A single valine, on a strand of the putative regulatory protein HPQ03_16430, touches five side chains of the antibody Fv from which this work starts. Every effect on binding described here comes from a calculation on a computed structure, not from an experiment.

The target is: MEQNLLSIGFGSTVVADRVVAIVSPNSAPMKRLKDEAKKDKRLIDATHGRRTRAIIIMDSNHIVLSAIQAETVSQRYSTL

The starting binder is: VH: QITLKESGPTLVKPTQTLTLTCTFSGFSLDDFVEADSWIRQPPGKALEWLASIFSTGKPFYNPSLKSRLTVTKDTSKNQVVLTMTNMDPVDTATYYCARRDFPGFRYWGQGTLVTVSS VL: DIQMTQSPSSLSTSVGDRVTITCRASQDSSLYFAWYQQKPGKAPKLLIYDDTNLASGVASRFSGSGSGTDFTFTISSLQPEDVATYFCQQGNFFSSTFGQGTKLEIK

Structure prediction before any mutation:
Amino acid sequence: MEQNLLSIGFGSTVVADRVVAIVSPNSAPMKRLKDEAKKDKRLIDATHGRRTRAIIIMDSNHIVLSAIQAETVSQRYSTL
Amino acid sequence: QITLKESGPTLVKPTQTLTLTCTFSGFSLDDFVEADSWIRQPPGKALEWLASIFSTGKPFYNPSLKSRLTVTKDTSKNQVVLTMTNMDPVDTATYYCARRDFPGFRYWGQGTLVTVSS
Amino acid sequence: DIQMTQSPSSLSTSVGDRVTITCRASQDSSLYFAWYQQKPGKAPKLLIYDDTNLASGVASRFSGSGSGTDFTFTISSLQPEDVATYFCQQGNFFSSTFGQGTKLEIK
């Protein structure tokens, strides 16, 4: 089984086969998604203190935050 | 503007497998596209969400029907395909494809009535 | 699984009247709540998304409100063209559940 890793900044990666969606953080439902994930301890912050620019939704229902723009993360995903 | 159209058989015999295709035309500049979905409605009854598939190819299913459903996506043809096994007369319904384009089902096909009878 | 309880199941009222339809979700886990209008033989039409926002081209007499598990849809002054069935819908990221509908008629 070959696993591709998706780079999400600062040396952090996620397993590409486990990614459901890559979305912009700039909407009320996405803020609710983040807040609910934090409350349920399903939020993984990979921004290293930088502004969140992408939300990566995993098939485990974990929400991963990246400081890399959603468009850029999506392009990286598409090229794997 | 995005348009959606369902295609497939309108009459299916009990126990047969139903295959429906949703064809998308047009394009969206919106980064809020979450999933393409199948929703059915028996005559005079409520809407029932069946399945969704995300742009990554990841499918999600209504738990009560999961064992009978498969959804796949062919991006080269702009198509989403639903397969539902072991059809029964209670599955008679209008089947819609819809796009969940943040936050709700904004775009719907016209629907196709599928009748399951001997 | 989230259950959606919509009431009333049917409603008959007069042109110009205020119409109120309610939905209750069995759990407070929704990302968004939406309302749809469906006329006979047609696909549902999105009216209200993200709890309170009007979809493009929807008349201002339609509104949505609520939070948590309790949501309300209102038509401020019923018009003849509003005769339809109305559905609520809650959305999680992975799944969706619809209410059973409210059939609206004019006396």

Numbering runs sequentially along each chain, and binder residues are marked VH or VL. The valine is target V20, surrounded by VH F54, T56, K58 and F60 and by VL F94. A target helix adds P29, M30, R32 and L33. Each mutant is built on the template, the best design so far, and compared with it.

Predicted binding after VL D51G is on par with that of the template, which stays unchanged. Glycine gives up the salt bridge to target R32. Meanwhile VH K58 gains one with target D59, and VH F102 trades target P29 for V23. The lost bridge may be worth little, or the new contacts may offset it.

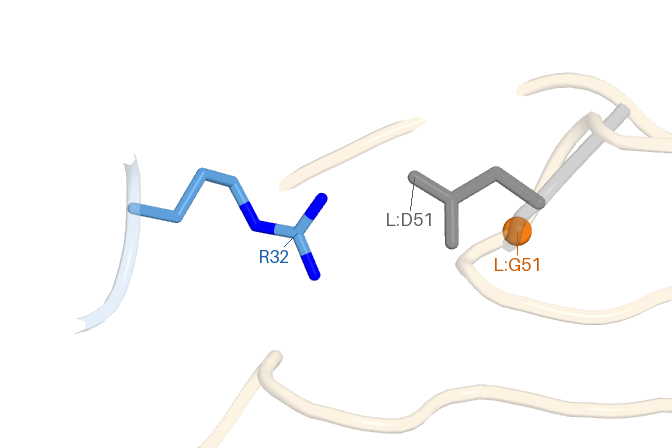
VL D51G is shown beside R32, with the old side chain gray, the new one orange and the target blue. Dashes in these pictures mark polar contacts in a single prediction; some don't hold up in repeat predictions, and the text doesn't count them.

Together, VH T56E, F60G and F102L probably leave the binder holding the target far less tightly. The model cannot place this mutant reliably, so only the old contacts offer clues. VH T56 hydrogen-bonds to the backbone of target V19 and V20, VH F60 covers V20, and VH F102 lies against P29 and M30. Disturbing any of them could be costly.

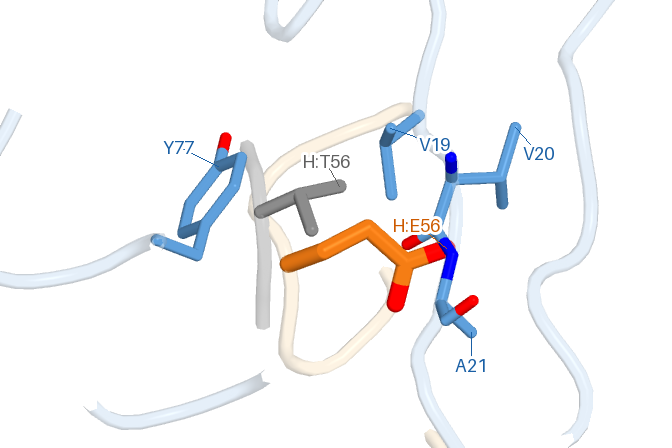
VH T56E is overlaid on the template's pose near target V19, V20 and Y77.

VH F54I appears to impair predicted binding severely. The original ring rests on target V20, and with isoleucine no dependable arrangement emerges. Both side chains are hydrophobic, which suggests that size or shape matters here.

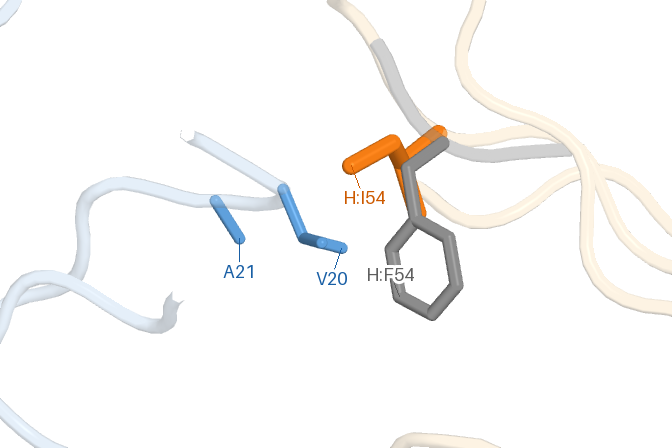
VH F54I is overlaid on the template's pose beside target V20 and A21.

When VH F54I, VH T56W and VL D50N are introduced, the modelled complex is much weaker and its geometry uncertain. Tryptophan lacks threonine's hydroxyl, and asparagine lacks the charge that pairs VL D50 with target R32. However, VH F54I is damaging alone, so the other swaps cannot be judged.

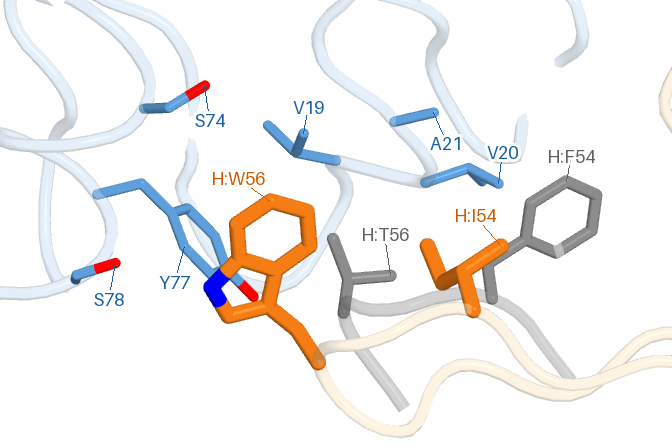
VH T56W and F54I are overlaid on the template's pose near target V20, A21 and Y77.

Computed binding after VH T56F, VH F102L and VL D51E is far worse than the template's, and the new contacts are unresolved. Glutamate keeps the charge facing target R32, so crowding at the strand or losing the ring over P29 and M30 seems a likelier cause.

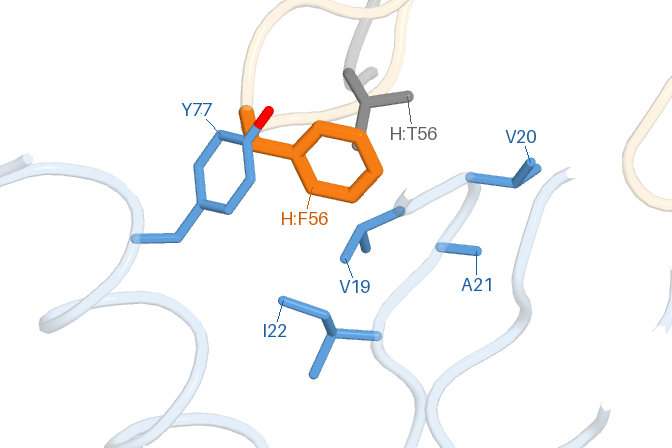
VH T56F is shown with target V19, V20, I22 and Y77.

VH F32S, VH P103V and VL L31E are expected to loosen the binder's hold. The VH swaps lose packing against target S27 and P29, respectively. VL L31 lies against target R32 and L33 and hydrogen-bonds through its backbone to R32, whereas glutamate only grazes R32. An opposite charge nearby does not guarantee a salt bridge.

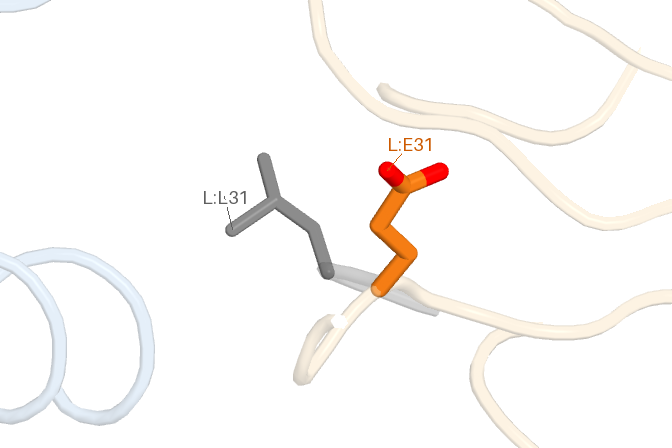
VL L31E is shown with the template overlaid on the new pose and no target residue close enough to draw.

VH T56W, K58A and P103Y appear to impair modelled binding greatly, leaving no trustworthy structure. The first two remove side chains that hydrogen-bond to the target backbone at D17, V19 and V20, while the third puts a large ring where proline meets P29. Their separate costs are unknown.

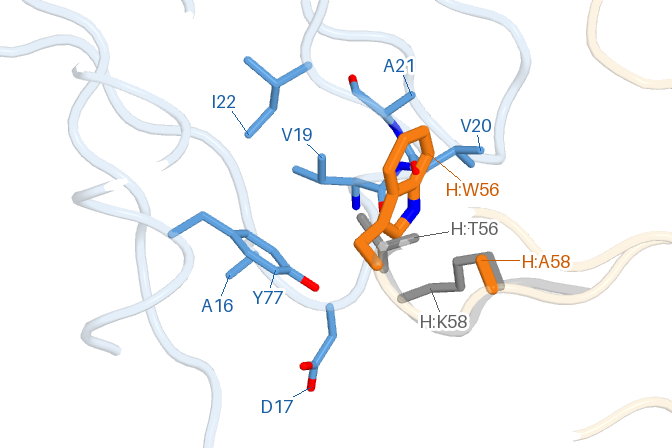
VH T56W and K58A are overlaid on the template's pose near target D17, V19 and V20.

When VH F54L is introduced, the predicted complex is much weaker, with no settled placement. Leucine branches farther from the backbone than isoleucine yet also fails to replace the ring on target V20. The likely lesson is that this spot prefers a broad aromatic face.

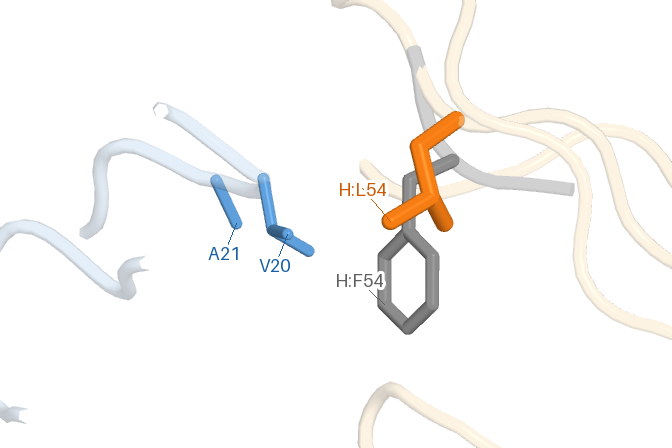
VH F54L is shown beside target V20 and A21.

Predicted binding after VH V33A is better than the template's, and this mutant takes its place. Valine makes no lasting contact, whereas alanine brushes target I22 and V23. Next door, VH F32 gains a backbone-to-backbone hydrogen bond with I22. The smaller side chain plausibly lets CDR-H1 settle closer to the strand.

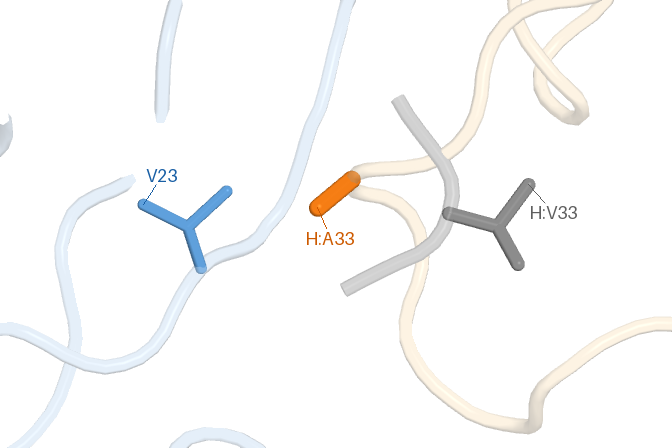
VH V33A is shown near target V23, with the earlier binder overlaid on the new pose.

VH T56V, VL L31K and VL F93G probably leave the binder attached far less tightly, in a shifted modelled pose. Valine still packs along the strand but cannot hydrogen-bond to target V20 through its side chain. Glycine abandons the patch of target A21, V23, M30 and I57, and VH F32 loses its bond to I22. The lysine's new salt bridge with target E36 evidently does not compensate.

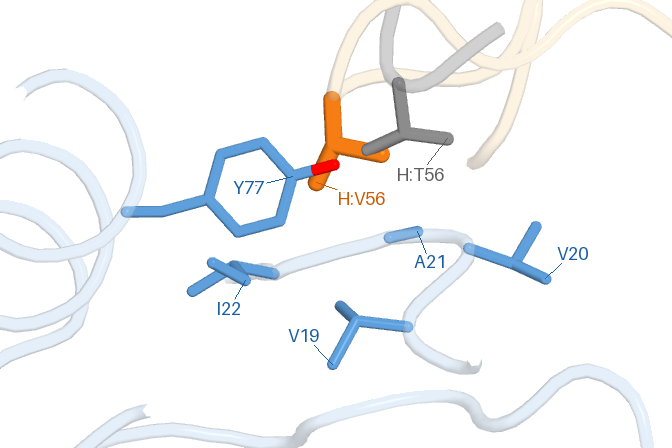
VH T56V is shown with target V19, V20, I22 and Y77.

VH F54W appears to improve computed binding, and it joins the template. Tryptophan touches target V20 and A21, just as phenylalanine does by this stage, but its larger ring may cover them more fully. That fits the poor showing of both aliphatic replacements. Among other adjustments, VH F32 reaches target S78 and VH K58 pairs with D59, while VL F94 lets go of I57.

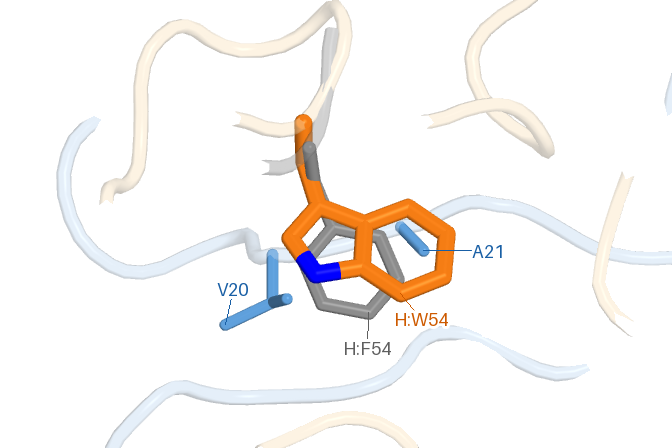
VH F54W is shown beside target V20 and A21.

With VH F32L, VH A33M and VL D50H introduced, the predicted complex is much weaker. VH F32 spans target I22, S74, Y77 and S78, whereas leucine keeps only S74 and loses the backbone bond to I22. Methionine presses on target V23 and may hold the loop away, as valine seems to. Histidine retains the contact with target P29, so suspicion falls mainly on CDR-H1.

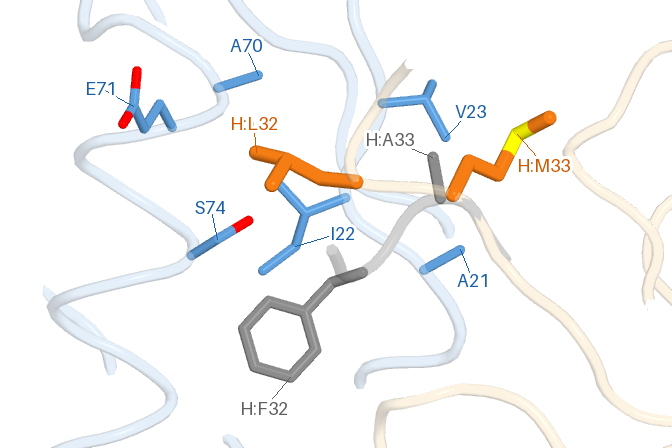
VH F32L and A33M are shown near target I22, V23 and S74, with the template overlaid on the new pose.

Modelled binding after VH D30E, F60H and F102V is far worse than the template's, and the docking is unreliable. VH D30 has no stable contact to lose. The other swaps put a more polar ring where the binder meets target V20 and a shorter side chain where it meets M30, perhaps weakening both hydrophobic patches.

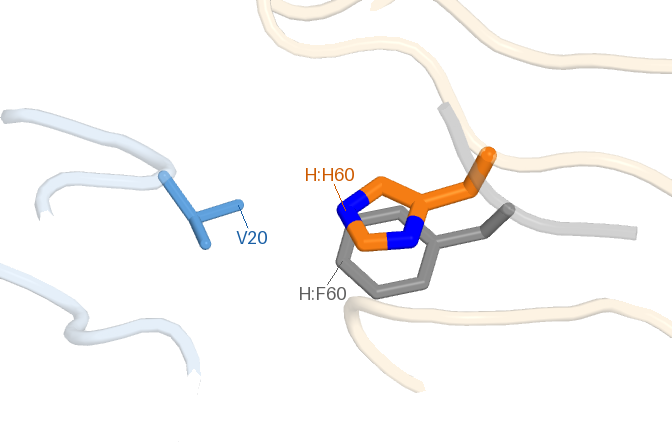
VH F60H is shown beside target V20.

VH T56S is expected to leave the binder gripping less tightly. Serine preserves the hydrogen bonds to the backbone of target V19 and V20 but stops packing against V19 and Y77, although its own backbone bonds to Y77. VH F32 also loses target S78. This single swap suggests that threonine's methyl group matters in its own right.

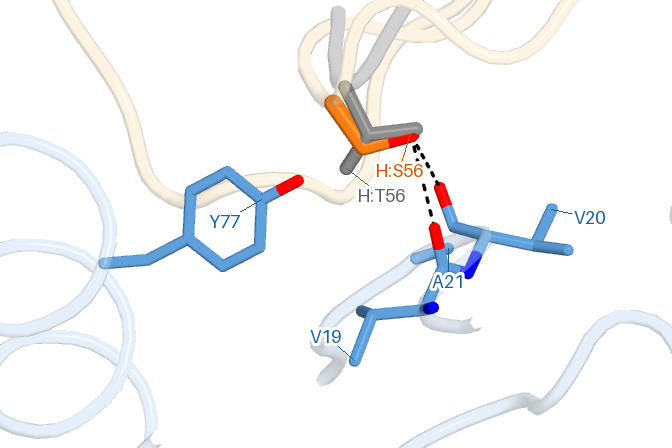
VH T56S is shown with target V19, V20 and Y77.

VH D31N, VH A35S and VL Y32F together appear to improve predicted binding, and all three enter the template. Neither VH position contacts the target steadily, before or after. The VL ring merely exchanges a faint touch on target R32 for one on M30. These contacts do not explain the gain.

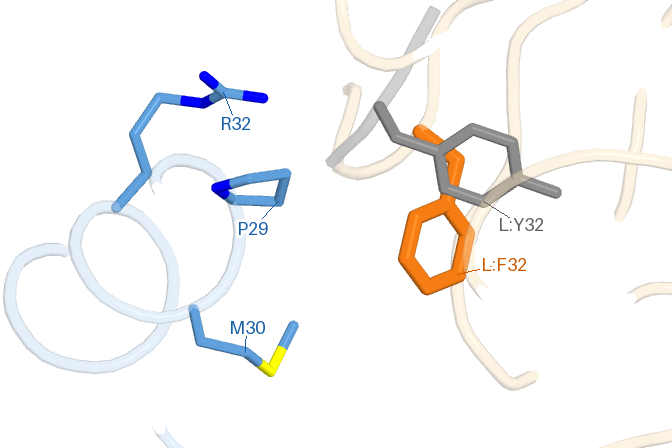
VL Y32F is shown near target P29, M30 and R32.

When VH T56S is introduced into this updated template, the computed complex is again weaker. The bonds to the target strand survive, but packing on V19 and all contact with Y77 disappear, and VH F32 again loses S78. The repeat supports a role for the methyl group.

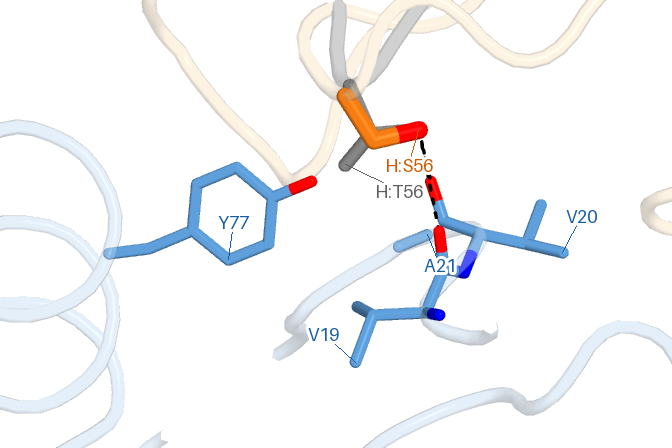
VH T56S is shown with target V19, V20, A21 and Y77.

The best design overall carries VH D31N, V33A, A35S and F54W with VL Y32F, and is predicted to bind far better than the start.

Its sequence is: VH: QITLKESGPTLVKPTQTLTLTCTFSGFSLDNFAESDSWIRQPPGKALEWLASIWSTGKPFYNPSLKSRLTVTKDTSKNQVVLTMTNMDPVDTATYYCARRDFPGFRYWGQGTLVTVSS VL: DIQMTQSPSSLSTSVGDRVTITCRASQDSSLFFAWYQQKPGKAPKLLIYDDTNLASGVASRFSGSGSGTDFTFTISSLQPEDVATYFCQQGNFFSSTFGQGTKLEIK

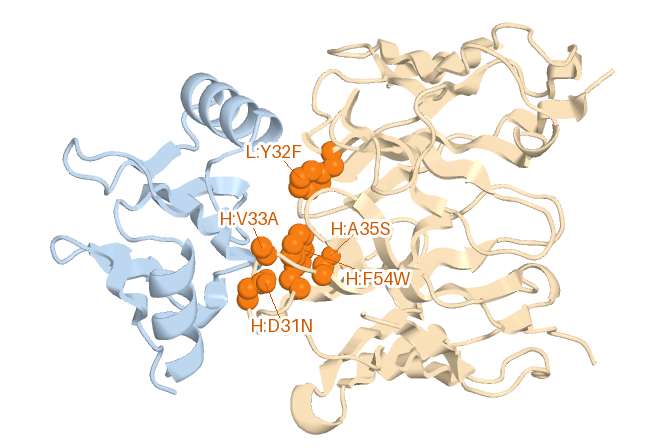
The whole final complex shows the target in pale blue, the binder in pale orange and the changed side chains as orange spheres.

The predictions favor a binder that covers the target strand around V20 and hydrogen-bonds to its backbone. That means an aromatic ring at VH 54, preferably tryptophan, and threonine at VH 56, with both hydroxyl and methyl. A small residue at VH 33 seems to help VH F32 pair with target I22 while its ring lies against S74, Y77 and S78.

The best model also keeps VH F60 on target V20, VH K58 at D17 and D59, and hydrophobic VH F102, VL L31 and VL F93 around M30. The case for these is less certain, because each is changed only alongside other swaps. The salt bridge from VL D51 to target R32 looks dispensable. The predictions argue against leucine or isoleucine at VH 54 and serine at VH 56 and, more tentatively, against bulk at VH 33 or 56 and stripping aromatic rings from the interface.